# Designing a minibinder for an AsnC/Lrp ligand-binding domain

The surface covered by the binder consists of a long β-strand near the target's C-terminus and a neighbouring helix. The target is an AsnC/Lrp transcription regulator ligand-binding domain-containing protein from Paracoccaceae, and the binder has 85 residues.

Target sequence: MRCVFVQFRCQPGKTYNVANDIYDREVVSELYSTSGEYDLIAKIYIPEDADVGHWLTEKLFDIPGISRTLTTMTFRAF

Starting binder: EKEAYTIIIDGENTEEVEVDEKEVWKAAQKLAEKLLGIKLDPVSLDDDGIAMQIEIDENGNLVVQFFDLGDDGFFVINIIFEKKR

All structures and binding outcomes here are computed, and none has been checked by experiment.

Initially, binder strand 4 pairs with the target's long strand, while helix 1 rests against the target's helix. Every mutation is made in the incumbent, the best binder so far.

## Design 1

What follows from Lys22→Ser in helix 1 and Ile54→Val in strand 4?

Result: Predicted binding is about the same, so the starting binder stays. Ser22 only grazes target His54, which lysine packed against. Val54 keeps the backbone hydrogen bond to target Thr71.

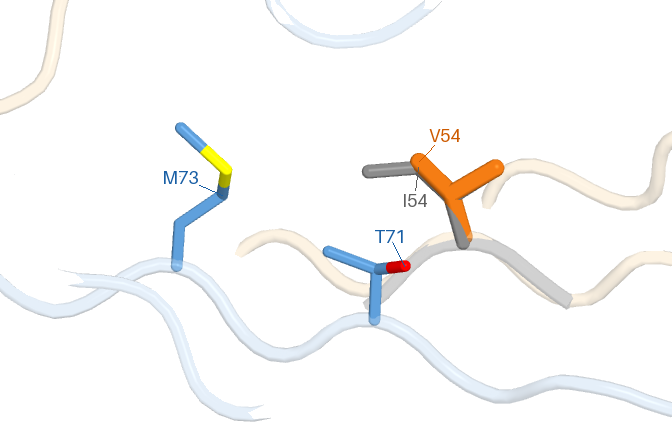
Ile54→Val beside target Thr71 and Met73, with the old side chain gray, the new one orange and target residues blue. Throughout, dashed lines are the polar contacts of just the one model drawn; the discussion ignores those that don't recur across predictions.

## Design 2

How does the binder fare with Trp25→Tyr in helix 1, Asp41→Glu in strand 3 and Ile56→Glu in strand 4?

Result: It outperforms in silico and becomes the incumbent. The pose shifts. Tyr25 gives up tryptophan's packing on target Leu56 but hydrogen-bonds to Thr71. Unlike aspartate, Glu41 engages the target, forming a backbone bond and salt bridge with Arg76 and packing on Phe78. Glu56 keeps its backbone bond to target Thr69 but loses Phe61. The new strand 3 pairing may explain the gain, though no mutation is isolated.

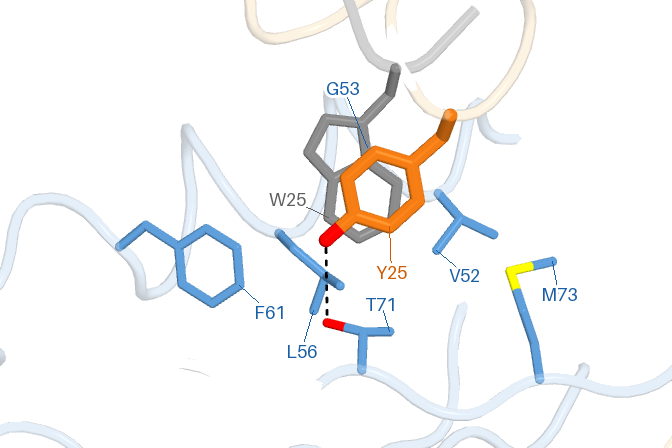
Trp25→Tyr among target Val52, Gly53, Leu56 and Thr71.

## Design 3

What do Glu41→Gly and Glu56→Ala do?

Result: The design underperforms badly in silico and is dropped. No reliable complex emerges. Glycine cannot form the salt bridge to target Arg76 and may loosen strand 3, but the alanine could also contribute.

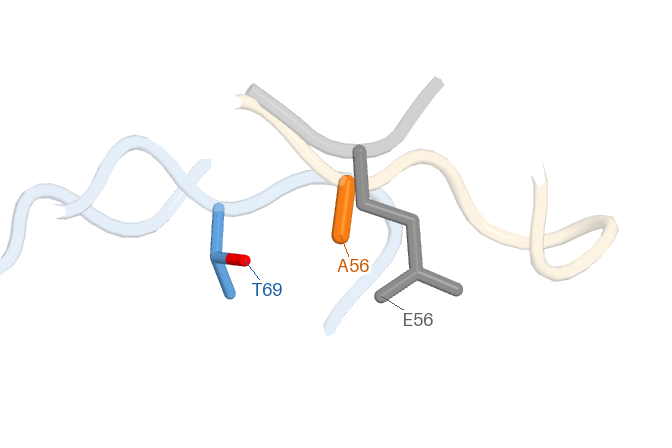
Glu56→Ala next to target Thr69.

## Design 4

How does Met52→Leu in strand 4 compare?

Result: Binding is predicted to be weaker, and methionine stays. Leucine keeps the backbone bond to target Met73 and the packing on Met73 and Phe75, so its contacts do not explain the decline. An unbranched, flexible side chain may fit better.

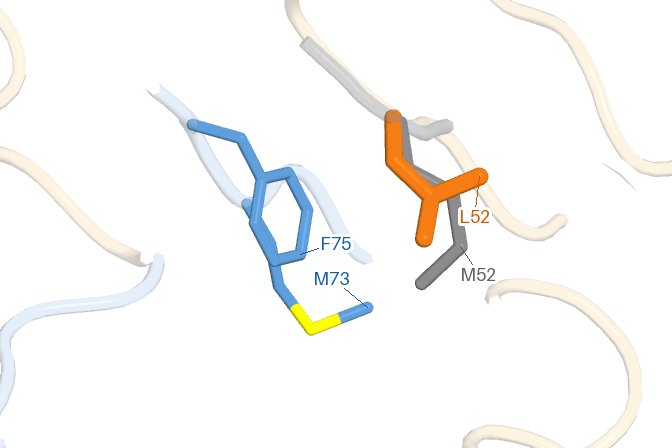
Met52→Leu with target Met73 and Phe75.

## Design 5

What happens with Gln53→Pro in strand 4?

Result: The variant falls far below the incumbent in silico and is discarded. Glutamine packed on target Leu70 and Thr72 and hydrogen-bonded to Thr72, whereas proline yields no dependable pose. Lacking a backbone NH, it probably disrupts the pairing strand.

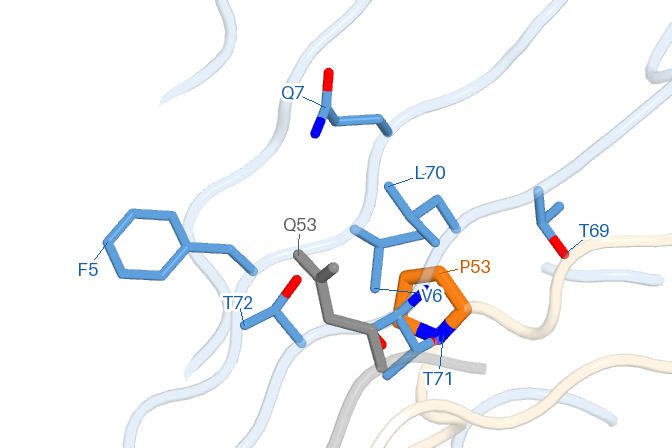
Gln53→Pro overlaid on the earlier pose, near target Leu70, Thr71 and Thr72.

## Design 6

What does Ile54→Val do on its own?

Result: This design is predicted to bind more tightly and takes over as incumbent. The backbone bond to target Thr71 persists, and no new contact accounts for the gain. Design 1 tested valine alongside Ser22 and in a different background, either of which could have masked a benefit.

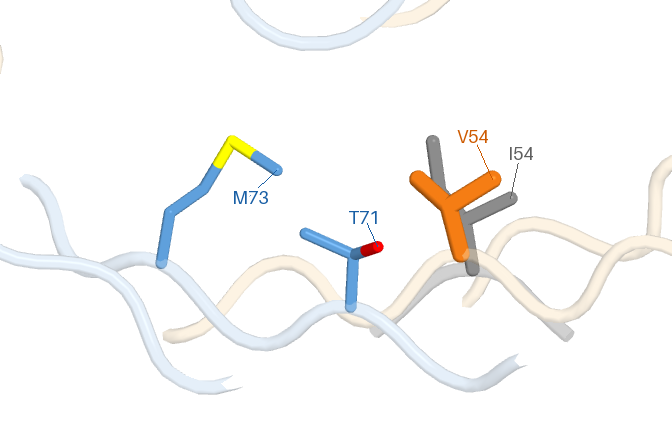
Ile54→Val near target Thr71 and Met73.

## Design 7

How do Val43→Ala and Leu45→Pro, in the loop after strand 3, affect the binder?

Result: The pair outperforms in silico and is carried forward. Ala43 keeps its backbone bonding to target Thr74, while its packing moves from Thr74 and Phe75 to Phe75 and Arg76. Pro45 packs on target Cys3 and Phe5, where leucine only brushed Cys3 and Thr74. Helix 1 also gains contacts. A smaller, stiffer loop may sit more snugly.

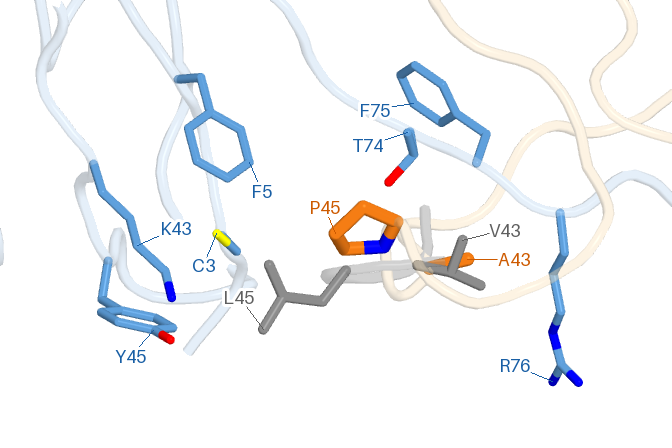
Val43→Ala and Leu45→Pro with target Cys3, Phe5, Thr74, Phe75 and Arg76.

## Design 8

What is the effect of Asp48→Ala in the same loop?

Result: Predicted binding hardly moves, and the incumbent stands. Alanine packs on target Thr74 and Phe75, whereas aspartate had no lasting contact. Losses elsewhere, including the salt bridge from binder Glu58 to target Arg68, may offset this.

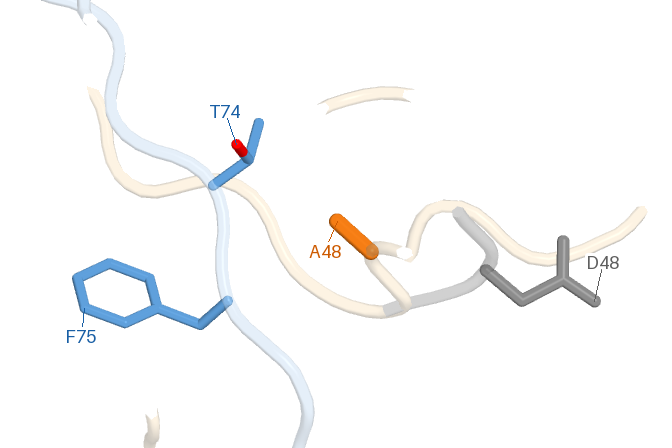
Asp48→Ala by target Thr74 and Phe75, with the old binder overlaid on the new pose.

## Design 9

What comes of Gln29→Asn in helix 1 with Glu55→Gln and Glu56→Tyr in strand 4?

Result: Far weaker binding is predicted, and none is kept. The complex cannot be placed with confidence. Gln29 had packed on target Phe75, Glu55 had paired with Arg68, and Glu56 had backbone-bonded to Thr69. Neutralising Glu55 removes a salt bridge, one plausible cause among several.

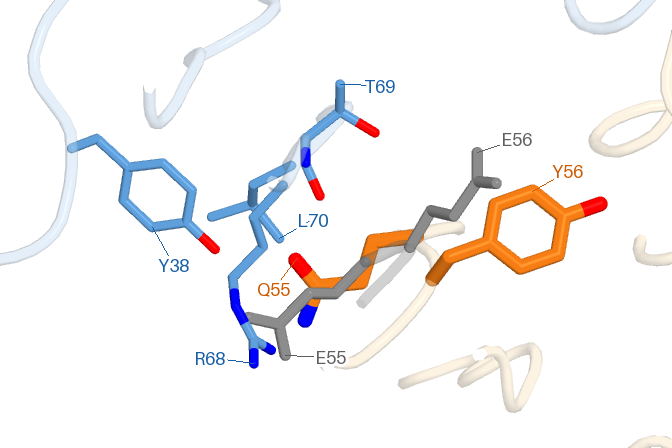
Glu55→Gln and Glu56→Tyr overlaid on the earlier pose, near target Tyr38, Arg68, Thr69 and Leu70.

## Design 10

How does Gln53→Thr fare?

Result: It ties with the incumbent in silico, so glutamine remains. Threonine, which suits strands, still packs on target Leu70 and Thr72 but loses the hydrogen bond to Thr72. That bond seems dispensable, suggesting that proline's problem lay in the backbone.

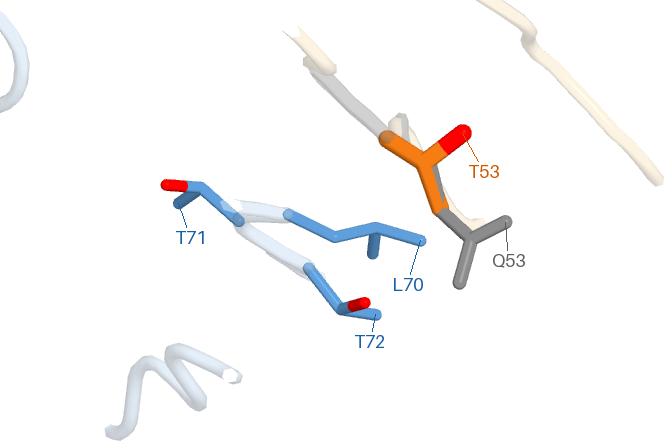
Gln53→Thr against target Leu70, Thr71 and Thr72.

## Design 11

What if Met52→Leu is combined with Glu55→Asp?

Result: The combination underperforms by a wide margin in silico and is set aside. Leu52 keeps methionine's contacts. Asp55 retains the hydrogen bond to target Tyr38 and the salt bridge to Arg68, but no longer packs on Arg68, and helix 1 loses contacts. Leucine was already unfavorable in Design 4, and the shorter acid may add to the cost.

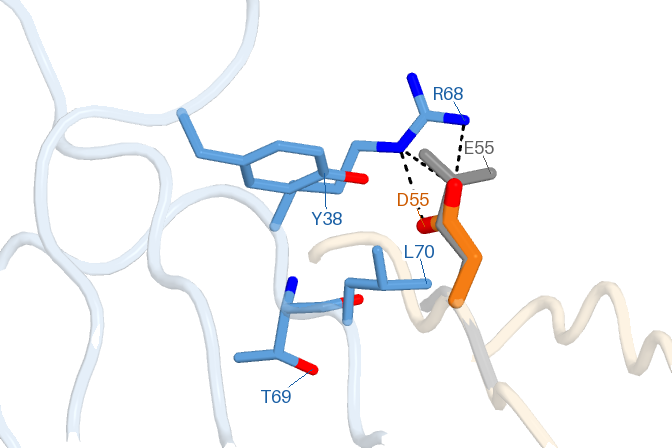
Glu55→Asp with target Tyr38, Arg68 and Leu70.

## Design 12

How do Lys22→Leu in helix 1 and Pro42→Lys in strand 3 perform?

Result: The design is predicted to bind more weakly and is not retained. Leu22 packs on target His54 and Thr57, as lysine did. Lys42 preserves proline's packing on target Arg2 and hydrogen-bonds to the Glu48 backbone, but brings a positive charge near Arg2. Repulsion may outweigh the new bond.

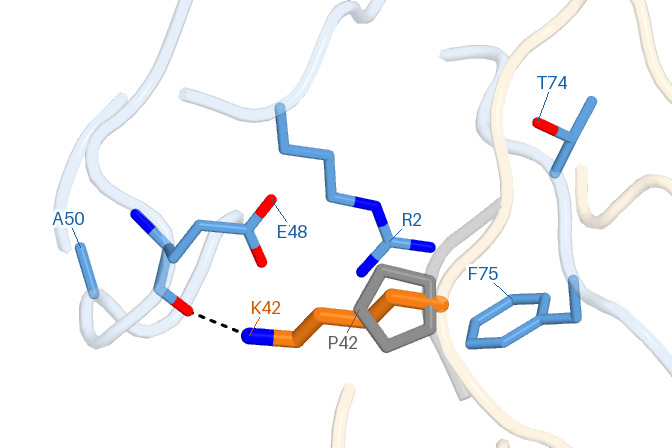
Pro42→Lys near target Arg2 and Glu48.

## Design 13

What follows from Ile50→Val and Glu56→Lys, both in strand 4?

Result: Tighter binding is predicted, making this the incumbent. Val50 and Lys56 keep the existing backbone bonds to target Phe75 and Thr69, respectively. Binder Tyr25 loses some packing and its hydrogen bond to Thr71, so the contacts leave the improvement unexplained.

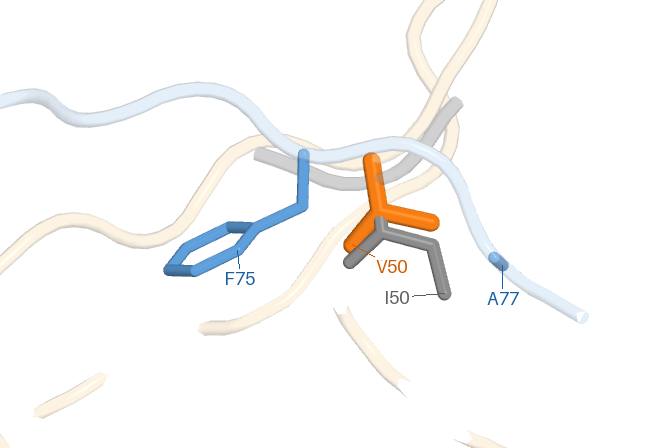
Ile50→Val beside target Phe75 and Ala77.

## Design 14

What does Leu40→Glu in strand 3 do?

Result: It underperforms sharply in silico, so leucine stays. Leucine packed on target Phe75 and Ala77, while glutamate makes no steady contact. Binder Lys39 and Glu41 also lose their backbone bonds to target Phe78 and Arg76. A charge on this hydrophobic patch apparently peels the strand away.

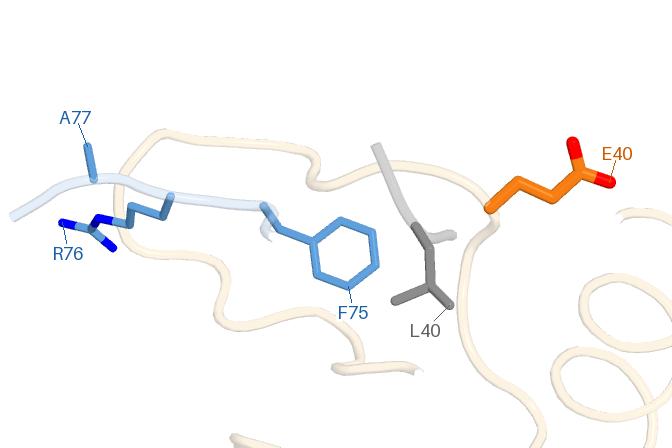
Leu40→Glu near target Phe75, Arg76 and Ala77.

## Design 15

How does Asp48→Ala fare together with Lys56→Glu?

Result: Predicted binding weakens, and the incumbent holds. Ala48 again packs on target Thr74 and Phe75. Glu56 loses the backbone bond to Thr69, and binder Glu58 loses its salt bridge to Arg68. Since Ala48 was neutral earlier, lysine may be preferable at 56, although glutamate supported that backbone bond in previous designs.

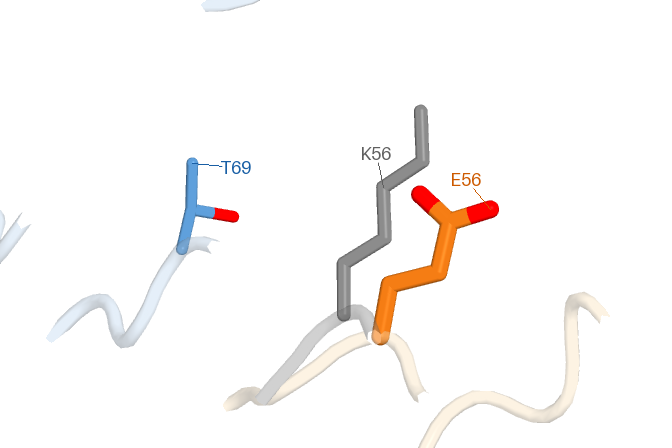
Lys56→Glu next to target Thr69.

## Design 16

What happens with Glu18→Val in strand 2 and Asp47→Glu in the loop after strand 3?

Result: The design is level with the incumbent in silico and is not adopted. Position 18 has no steady target contact with either residue. The longer Glu47 gains a salt bridge to target Arg76, perhaps adding little because Glu41 already pairs with that arginine.

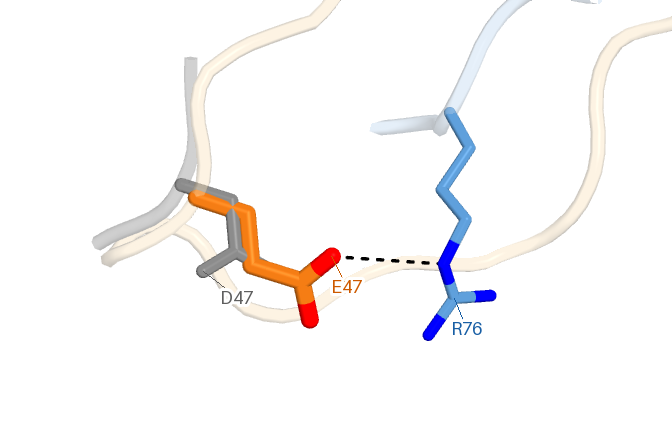
Asp47→Glu with target Arg76.

## What the target wants

The best binder overall is Design 13, predicted to bind far more tightly than the start through a confidently modelled interface. It carries Trp25→Tyr, Asp41→Glu, Val43→Ala, Leu45→Pro, Ile50→Val, Ile54→Val and Ile56→Lys.

Final binder: EKEAYTIIIDGENTEEVEVDEKEVYKAAQKLAEKLLGIKLEPASPDDDGVAMQVEKDENGNLVVQFFDLGDDGFFVINIIFEKKR

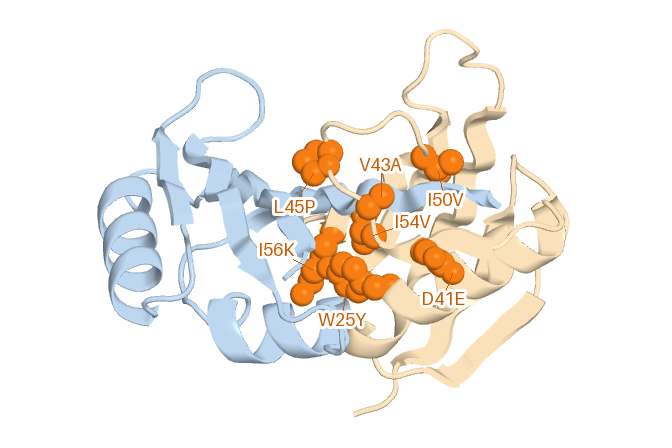
The final complex, with the target pale blue, the binder pale orange and side chains that differ from the start as orange spheres.

The predictions favor backbone pairing along target residues 67 to 78, supplied by binder positions 39, 41, 43, 50, 52, 54, 56 and 58. Within strand 4 they prefer methionine at 52 and valine at 54, accept glutamine or threonine at 53, and lean toward lysine at 56.

They also favor hydrophobic cover for target Phe75, notably from binder Leu40 and Met52, and glutamates at 41 and 55 facing target Arg76 and Arg68. Ala43 with Pro45 suits the loop, and Tyr25 rests on target Gly53 and Thr71. The support for these glutamates, the loop pair and the tyrosine comes from combined mutations.

The clearest things to avoid in these predictions are glutamate at 40, proline at 53 and leucine at 52. Glycine at 41, lysine at 42 and a shortened or neutralised Glu55 are also suspect.